Antibody variants against a Paraburkholderia phage tail assembly protein

The target is a phage tail assembly protein from Paraburkholderia, possibly a single domain of it: MNDFDEEAKKEDPPAELPSEKTIVLRKPITIGAGADQVVYSEITLNEPSVDQIEKFIKKLKGTNEIDAMRYFVALVSGVLPSVIGQMGARDWNDAQEYLQAFFPKSGSPAIGNM

The starting antibody Fv, with its heavy and light chains each numbered sequentially: VH: QVQLQESGPGLVAPSQSLSITCTVSGFSSTLYYSNWVRQPPGKGLEWLGMIFPVGITFYNSALKSRLSISKDNSKSQVFLKMNSLHTDDTARYYCARTESYGLHYWGQGTTVTVSS VL: DIVLTQSPASLSASVGETVTITCRASGNVGNNFAWYQQKQGKSPQLLVYYASNLVDGVPSRFSGSGSGTQYSLKINSLQPDDFGSYYCQHSRTQKTFGGGTKLEIK

This is the structural model for those sequences.
């Protein structure tokens, strides 16, 4: 509804669904070495925009589900896909649990291969 | 460790609908890309579609008007529905899980016969 | 939609021989390519994913290769347990299987 599904009510998500979610990483991710080292101790996900969802669908059609989902999490967090690819499985699970709330349930055809 | 088991109707009449359930155990439900694949007797494999952890679906282009894939994470179940059945839809139906760029886990499959 | 042309459709070989099964895609699939084995009466089993990665536990006499639109599965030193059907698959989001190869041991 949004980009697809909010036709019924055209309102914001329920009050208990936050517009961002910070995931404190169980295992921090380190990029680079020495003085140029960057450490990620958390990843903050934002509610996807229509534009970001459309980019995700385009990526799906051009690649595979694994790379496309990594790309999508990178889009909504502002963190490079290579860093997202180093997330631990439990943290990755937490990210997907948050993001699924912004998609229609039961695999709406309006998002997939339309 | 990961186990998938399909449950379906066995015999279904033409023009009716097919519903198959895949019950999954031994994994976290939120990291799960579920696929459906079928194999008519004596023939090759045909990918039907998949559902993402976030609920997005993709379908075989030739069949998508008749297919619906859904899930219930609380029951660790994935569902396939196919409408307007033909005798050509007689096949063994498998659920399979994507992991690391391939269908790493498969159920044993369930046979559906479409016959009057 | 990407069509896979798998060849040969059937193949007979002796134990100890080396065989190669090929698959051509109608469009570039990159490294999104997989190979499956299916023994009579059994579910398919993944052998190779992402073009050349062997699944843990698959004997090293199996190897996958290729890029772009041309892919091969090679089985060195064929064993009696290797007979059955083999399927290629592109593993992009819209997946398609090849037509299959029935490998019979002489």
């Amino acid at each position: 509804m949004n980009d697809f599904d909010e036709e019924a009510k055209k309102e914001d998500p329920p009050a208990e669904l936050p517009s961002e979610k910070t995931i404190v990483l169980r295992k921090p991710i380190t990029i680079g070495a020495g003085a140029d080292q960057v450490v990620y101790s958390e990843i903050t996900l934002n509610e996807p925009s229509v534009d970001q969802i459309e980019k995700f669908i385009k990526k799906l059609k051009g690649t595979n589900e694994i790379d496309a989902m990594r790309y999508f999490v990178a889009l909504v967090s502002g963190v490079l896909p290579s860093v997202i690819g180093q997330m631990g499985a439990r943290d990755w699970n937490d990210a997907q649990e948050y993001l699924q709330a912004f998609f229609p349930k039961s695999g709406s055809p309006a998002i997939g291969n339309m | 460790q990961v186990q998938l088991q399909e449950s379906g109707p066995g015999l279904v009449a033409p023009s009716q609908s097919l519903s198959i359930t895949c019950t999954v155990s031994g994994f976290s439900s939120t990291l799960y890309y579920s696929n459906w694949v079928r194999q008519p007797p004596g023939k090759g494999l045909e990918w039907l579609g998949m559902i993402f952890p976030v609920g997005i679906t993709f379908y075989n282009s030739a069949l998508k008007s008749r297919l619906s894939i859904s899930k219930d994470n609380s029951k660790s179940q994935v569902f396939l529905k196919m409408n307007s059945l033909h005798t050509d839809d007689t096949a063994r139906y498998y659920c399979a899980r994507t992991e690391s760029y391939g269908l790493h886990y498969w159920g044993q499959g369930t046979t559906v016969t479409v016959s009057s | 939609d990407i069509v896979l042309t798998q060849s040969p459709a059937s193949l007979s070989a002796s134990v100890g021989e080396t065989v190669t099964i090929t698959c051509r895609a109608s469009g570039n699939v990159g490294n999104n390519f997989a190979w499956y084995q299916q023994k009579q009466g059994k579910s398919p089993q993944l052998l190779v994913y992402y073009a050349s990665n062997l699944v843990d536990g698959v004997p090293s006499r199996f190897s996958g290769s290729g890029s772009g639109t041309q892919y091969s599965l090679k089985i060195n030193s064929l064993q009696p347990d290797d007979f059955g059907s083999y399927y290629c698959q592109h593993s992009r989001t819209q997946k398609t299987f090849g037509g299959g190869t029935k490998l019979e041991i002489k």

All structures and effects below come from computational prediction and may differ from what real binding experiments would show.

1. The mutant heavy V54I/light S91A/light T93S is predicted to bind much more weakly than the starting design. Heavy Ile54 keeps valine's contacts with target Leu99, Gln100 and Phe103 and adds Met69 and Phe72. Light position 91 only grazes the target with either residue. Light Thr93 hydrogen-bonds to the backbone of target Leu60, Thr63 and Glu65, whereas serine loses these bonds, and the pose shifts. Losing that anchor may outweigh the added packing.

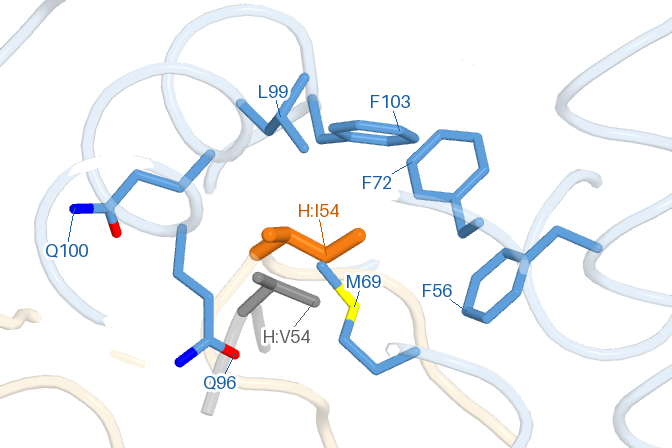
Heavy V54I near target Met69, Phe72, Leu99 and Phe103, with the old side chain gray, the new one orange and target residues blue. Dashes in these pictures mark polar contacts in a single prediction; a bond that most other predictions lack is treated as absent in the text.

2. With heavy Y33F/heavy V54I/light N32Y, the modelled interaction gets stronger. Heavy Phe33, lacking tyrosine's hydroxyl, still meets target Glu65 and Ile66 and adds Met69. Heavy Ile54 extends to target Phe56, Met69 and Gln96. Light Tyr32 trades asparagine's hydrogen bond with target Asn64 for one with Asp67, and lies against Thr63 and Asn64. Fuller coverage of the nonpolar patch and tyrosine's longer reach may both contribute. This mutant becomes the running best.

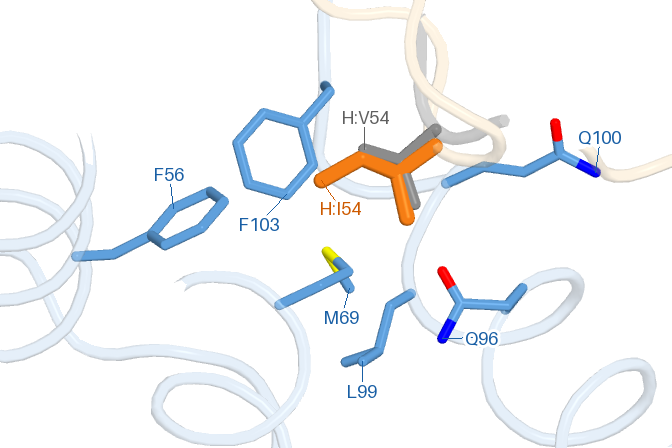
Heavy V54I among target Phe56, Met69, Gln96, Leu99 and Phe103.

3. Heavy F52R/heavy I54Q/light Y32N is predicted to be severely damaging. No reliable pose emerges, so only the old contacts offer clues. Heavy Phe52 and Ile54 together cover target Phe56, Leu60, Met69, Leu99 and Phe103, a hydrophobic surface that would poorly compensate a buried charge or amide. The light replacement also removes the tyrosine that reaches target Asp67.

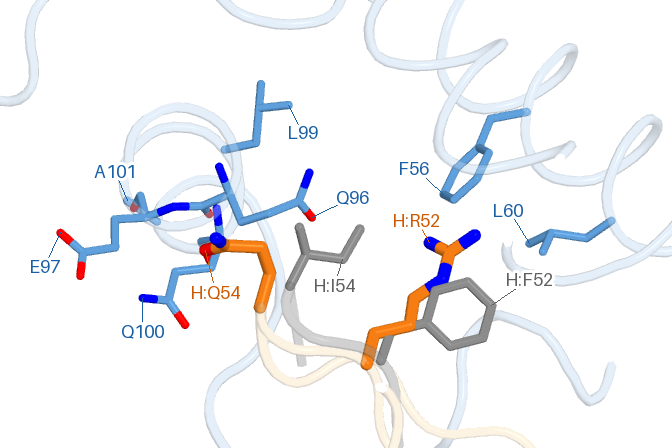
Heavy F52R/I54Q laid onto the earlier pose, near target Phe56, Leu60 and Leu99.

4. Heavy L31N/light R92L is predicted to be tolerated, with binding about unchanged. In CDR-H1, leucine's contacts with target Asn93, Gln96 and Glu97 narrow to Asn93 alone, now with a hydrogen bond. Light Leu92 rests against target Thr63, giving up arginine's contact with Gly62 and its bond to the Lys61 backbone. Gains and losses may cancel, and the running best stays.

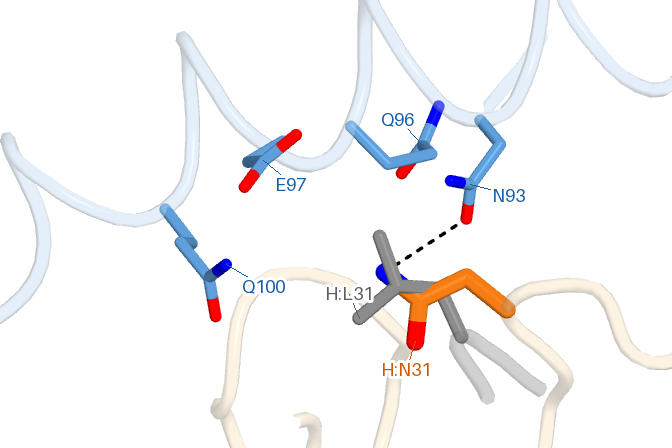
Heavy L31N beside target Asn93, Gln96 and Glu97.

5. Heavy I54V/light S91K is predicted to impair binding greatly. The shorter heavy Val54 no longer reaches target Phe56, Met69 or Gln96. Light Lys91 forms a salt bridge with target Glu65, but heavy Thr98 stops packing against that glutamate, and heavy Phe58 and light Thr93 also lose contacts. Glu65 already pairs with light Lys95, so another lysine may crowd the site more than it helps.

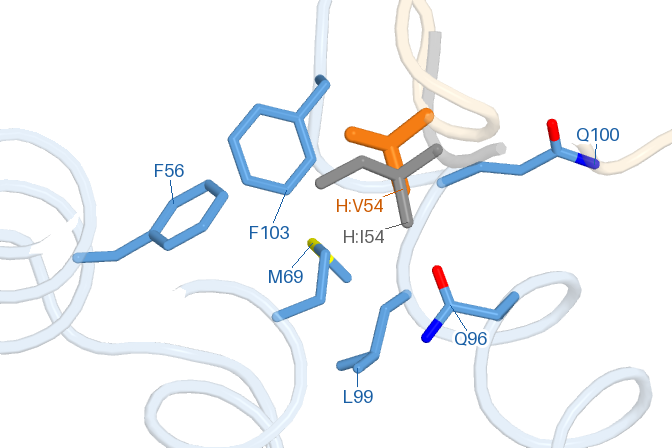
Heavy I54V facing target Phe56, Met69, Leu99 and Phe103.

6. The modelled interaction gets far weaker with heavy P53A/heavy I56L/light Y32R. In the running best, heavy Pro53 touches target Gln96, heavy Ile56 sits against target Phe56, Phe103 and Ile111, and light Tyr32 bonds to target Asp67. The mutant has no dependable pose. Losing proline's rigidity and isoleucine's branching pattern could reshape CDR-H2, but the cause remains uncertain.

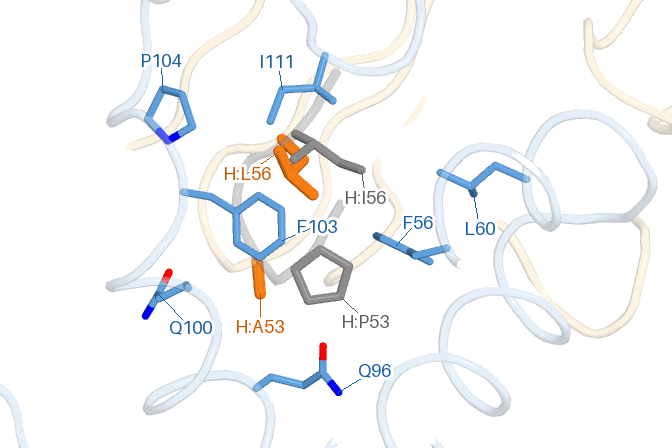
Heavy P53A/I56L superimposed on the earlier pose, near target Phe56, Gln96, Phe103 and Ile111.

7. Heavy F58R/light K95R is predicted to bind far more weakly. Heavy Phe58 lies against target Leu60 and Gly112; arginine instead bonds to the backbone of Leu60 and Thr63 and forms a salt bridge with Glu65. Light Arg95 preserves lysine's bridge to the same glutamate. Meanwhile heavy Phe52 loses target Phe56, and heavy Thr98 loses its packing against Glu65. The added polar bonds apparently cannot make up for the disturbed packing.

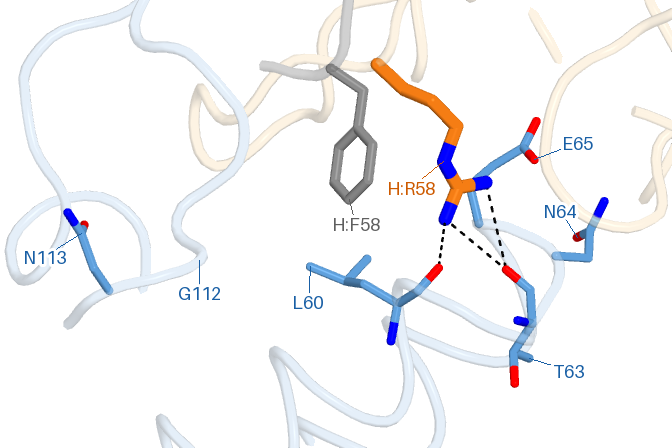
Heavy F58R near target Leu60, Thr63, Glu65 and Gly112.

8. Heavy P53Y/light T93Q is predicted to be damaging. Heavy Tyr53 keeps proline's contact with target Gln96 and gains a hydrogen bond to Glu97. Light Gln93, however, only leans on target Lys61, abandoning threonine's bonds to the backbone of Leu60, Thr63 and Glu65. Heavy Ile54 also loses target Phe56, and heavy Phe58 loses Leu60, suggesting that one or both bulkier residues disturb the fit.

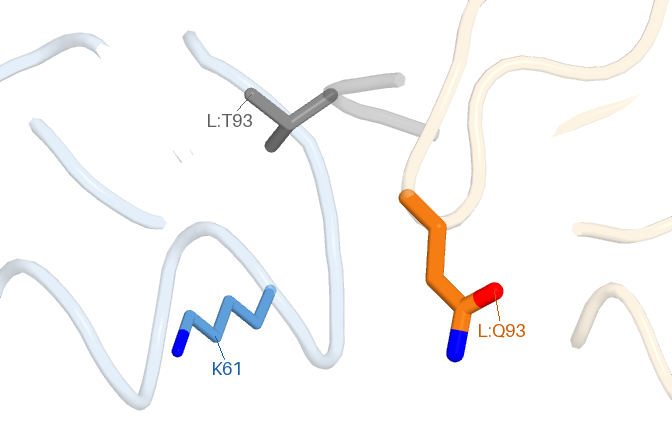
Light T93Q beside target Lys61, with the old binder laid onto the new pose.

9. For heavy S29L/F52L/I54G, the prediction is much weaker binding, and no pose can be assigned with confidence. Leucine cannot reproduce the side-chain hydrogen bond from heavy Ser29 to target Asn93. The other replacements remove a ring and an entire side chain from the surface around target Phe56 and Met69, probably leaving that patch poorly filled.

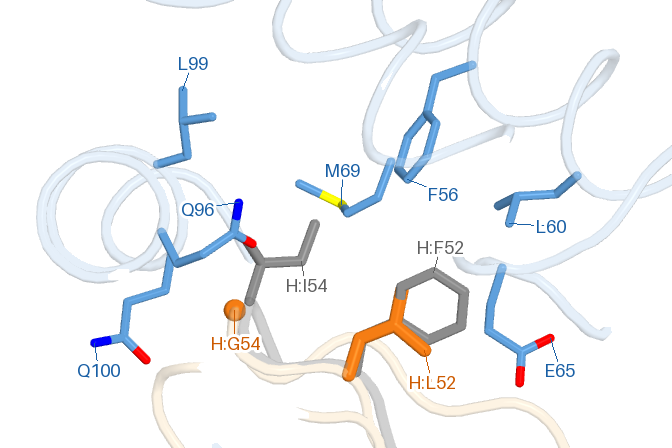
Heavy F52L/I54G placed on the earlier pose, near target Phe56, Leu60, Met69 and Leu99.

10. Heavy T57V/heavy S100Y/light Y32E is predicted to impair binding. Heavy Val57 gains contact with target Gly107 and a backbone bond to Asn113 where threonine hardly touched, while heavy position 100 makes no lasting contact with either side chain. Light Glu32 hydrogen-bonds to target Thr63 and Asn64 but brings a negative charge close to Asp67, tyrosine's former partner. Heavy Tyr101 also stops packing against that aspartate. Repulsion is a plausible cause.

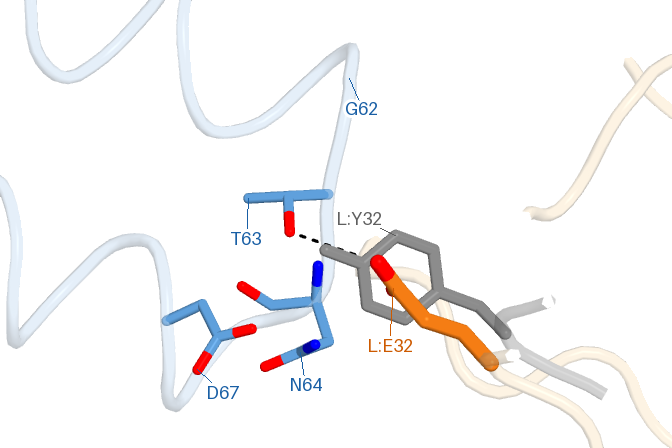
Light Y32E beside target Thr63, Asn64 and Asp67.

11. Heavy L31N/light T93V is predicted to bind more tightly. Heavy Asn31 bonds to the backbone of target Asn93 and touches Gln96, giving up leucine's contact with Glu97. Light Val93 loses threonine's side-chain hydrogen bonds but keeps the backbone bond to target Thr63 and packs against Asn64. Serine and glutamine both lost that backbone bond, so a compact, beta-branched shape may matter more here than a hydroxyl. Neither replacement is tested alone, and both are carried into the new running best.

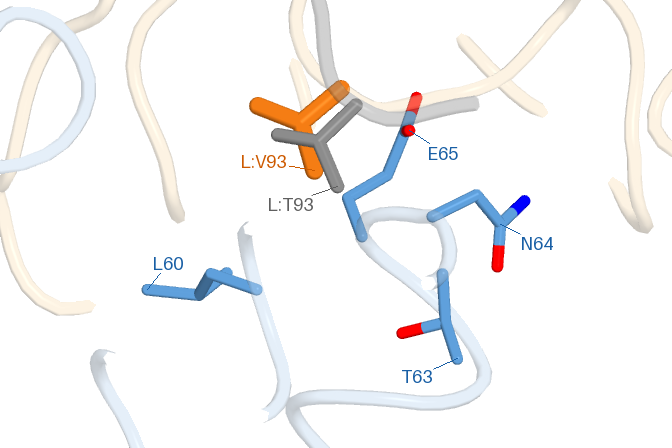
Light T93V near target Leu60, Thr63, Asn64 and Glu65.

12. The modelled interaction gets weaker with heavy N31Q/I56A. The longer heavy Gln31 touches target Asn93 and Gln96 but misses asparagine's hydrogen bond to the backbone. Heavy Ala56 still meets target Ile111, yet is too short for the Phe56 and Phe103 rings that isoleucine reaches. Either loss could account for the decline.

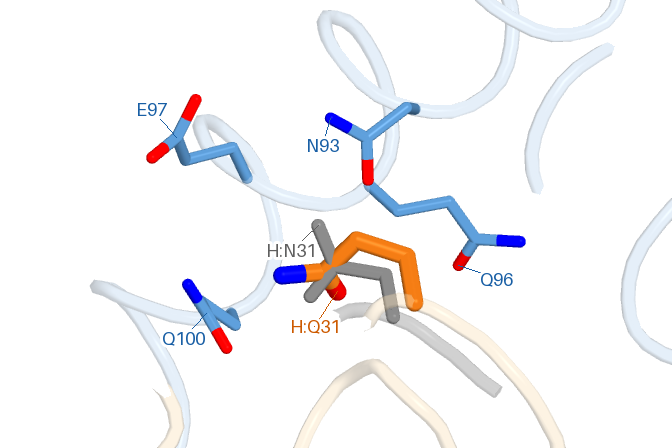
Heavy N31Q next to target Asn93 and Gln96.

13. Heavy F33T/light Y32F is predicted to be highly damaging. Threonine removes the heavy-chain ring that covers target Glu65, Ile66 and Met69, and phenylalanine removes the light-chain hydroxyl that can bond to target Asp67. Without a trustworthy pose for the mutant, these are only likely explanations, and their shares cannot be separated.

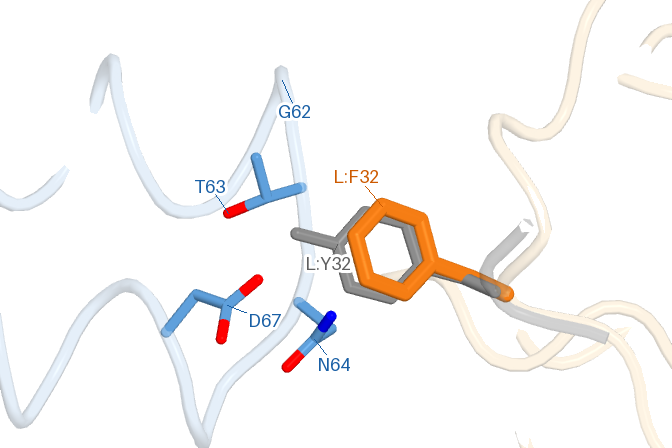
Light Y32F near target Thr63, Asn64 and Asp67.

14. Heavy F33H/heavy P53N/light R92T is predicted to impair binding severely. Heavy His33 keeps target Glu65 but loses Ile66 and Met69, suggesting that a smaller, polar ring suits these nonpolar side chains poorly. Light Thr92 merely brushes target Gly62 and Thr63, where arginine rests. Heavy Asn53 turns proline's contact with target Gln96 into a hydrogen bond and adds one to Gln100 through its own backbone, apparently too little to compensate.

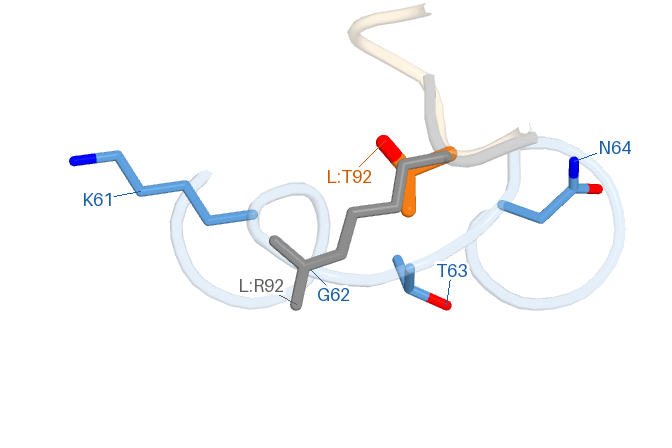
Light R92T alongside target Gly62, Thr63 and Asn64.

15. With heavy N31K/F33D, the modelled interaction gets much weaker, and no credible pose is found. Lysine displaces the short amide that bonds to the backbone of target Asn93. Aspartate would put a negative charge beside target Glu65 while uncovering Ile66 and Met69, a probable mismatch in both charge and shape.

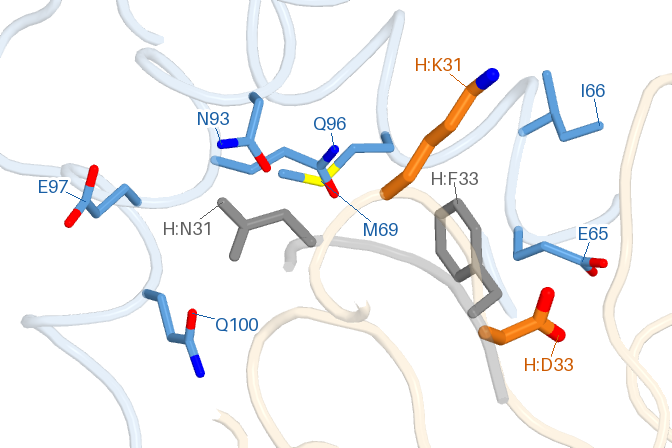
Heavy N31K/F33D with target Glu65, Ile66, Met69, Asn93 and Gln96.

The best design overall is mutant 11, which carries heavy L31N/Y33F/V54I and light N32Y/T93V. It is predicted to bind more tightly than the starting design, and its modelled interface is moderately confident.

Its sequence is: VH: QVQLQESGPGLVAPSQSLSITCTVSGFSSTNYFSNWVRQPPGKGLEWLGMIFPIGITFYNSALKSRLSISKDNSKSQVFLKMNSLHTDDTARYYCARTESYGLHYWGQGTTVTVSS VL: DIVLTQSPASLSASVGETVTITCRASGNVGNYFAWYQQKQGKSPQLLVYYASNLVDGVPSRFSGSGSGTQYSLKINSLQPDDFGSYYCQHSRVQKTFGGGTKLEIK

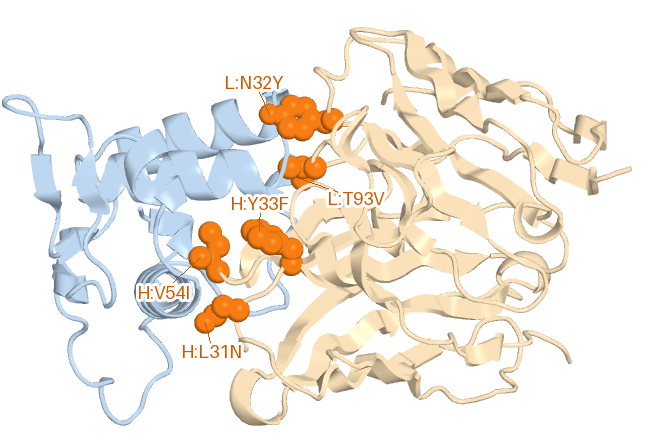
The whole final complex, with the target pale blue, the binder pale orange and the side chains that differ from the start as orange spheres.

The predictions favor a closely fitted hydrophobic core with polar bonds around it, although every replacement was judged in combination with others. Heavy Phe33, Phe52, Ile54, Ile56 and Phe58 cover target Phe56, Leu60, Ile66, Met69, Leu99, Phe103 and Ile111. The favored side chains are nonpolar rings at heavy 33, 52 and 58 and isoleucines at heavy 54 and 56, with proline retained at heavy 53.

Around that core, the models favor short polar residues at heavy 29 and 31 for target Asn93. Target Glu65 takes a salt bridge from light Lys95 and a hydrogen bond from heavy Thr98, while target Asp67 accepts hydrogen bonds from heavy Tyr101 and light Tyr32. Light 93 appears to need a compact, beta-branched residue, valine or threonine, that preserves the backbone bond to target Thr63.

The predictions argue against smaller or more polar side chains in the core, acidic residues beside target Glu65 or Asp67, and extra positive charges crowded around Glu65. New hydrogen bonds and salt bridges do not appear to pay when they come at the cost of hydrophobic packing.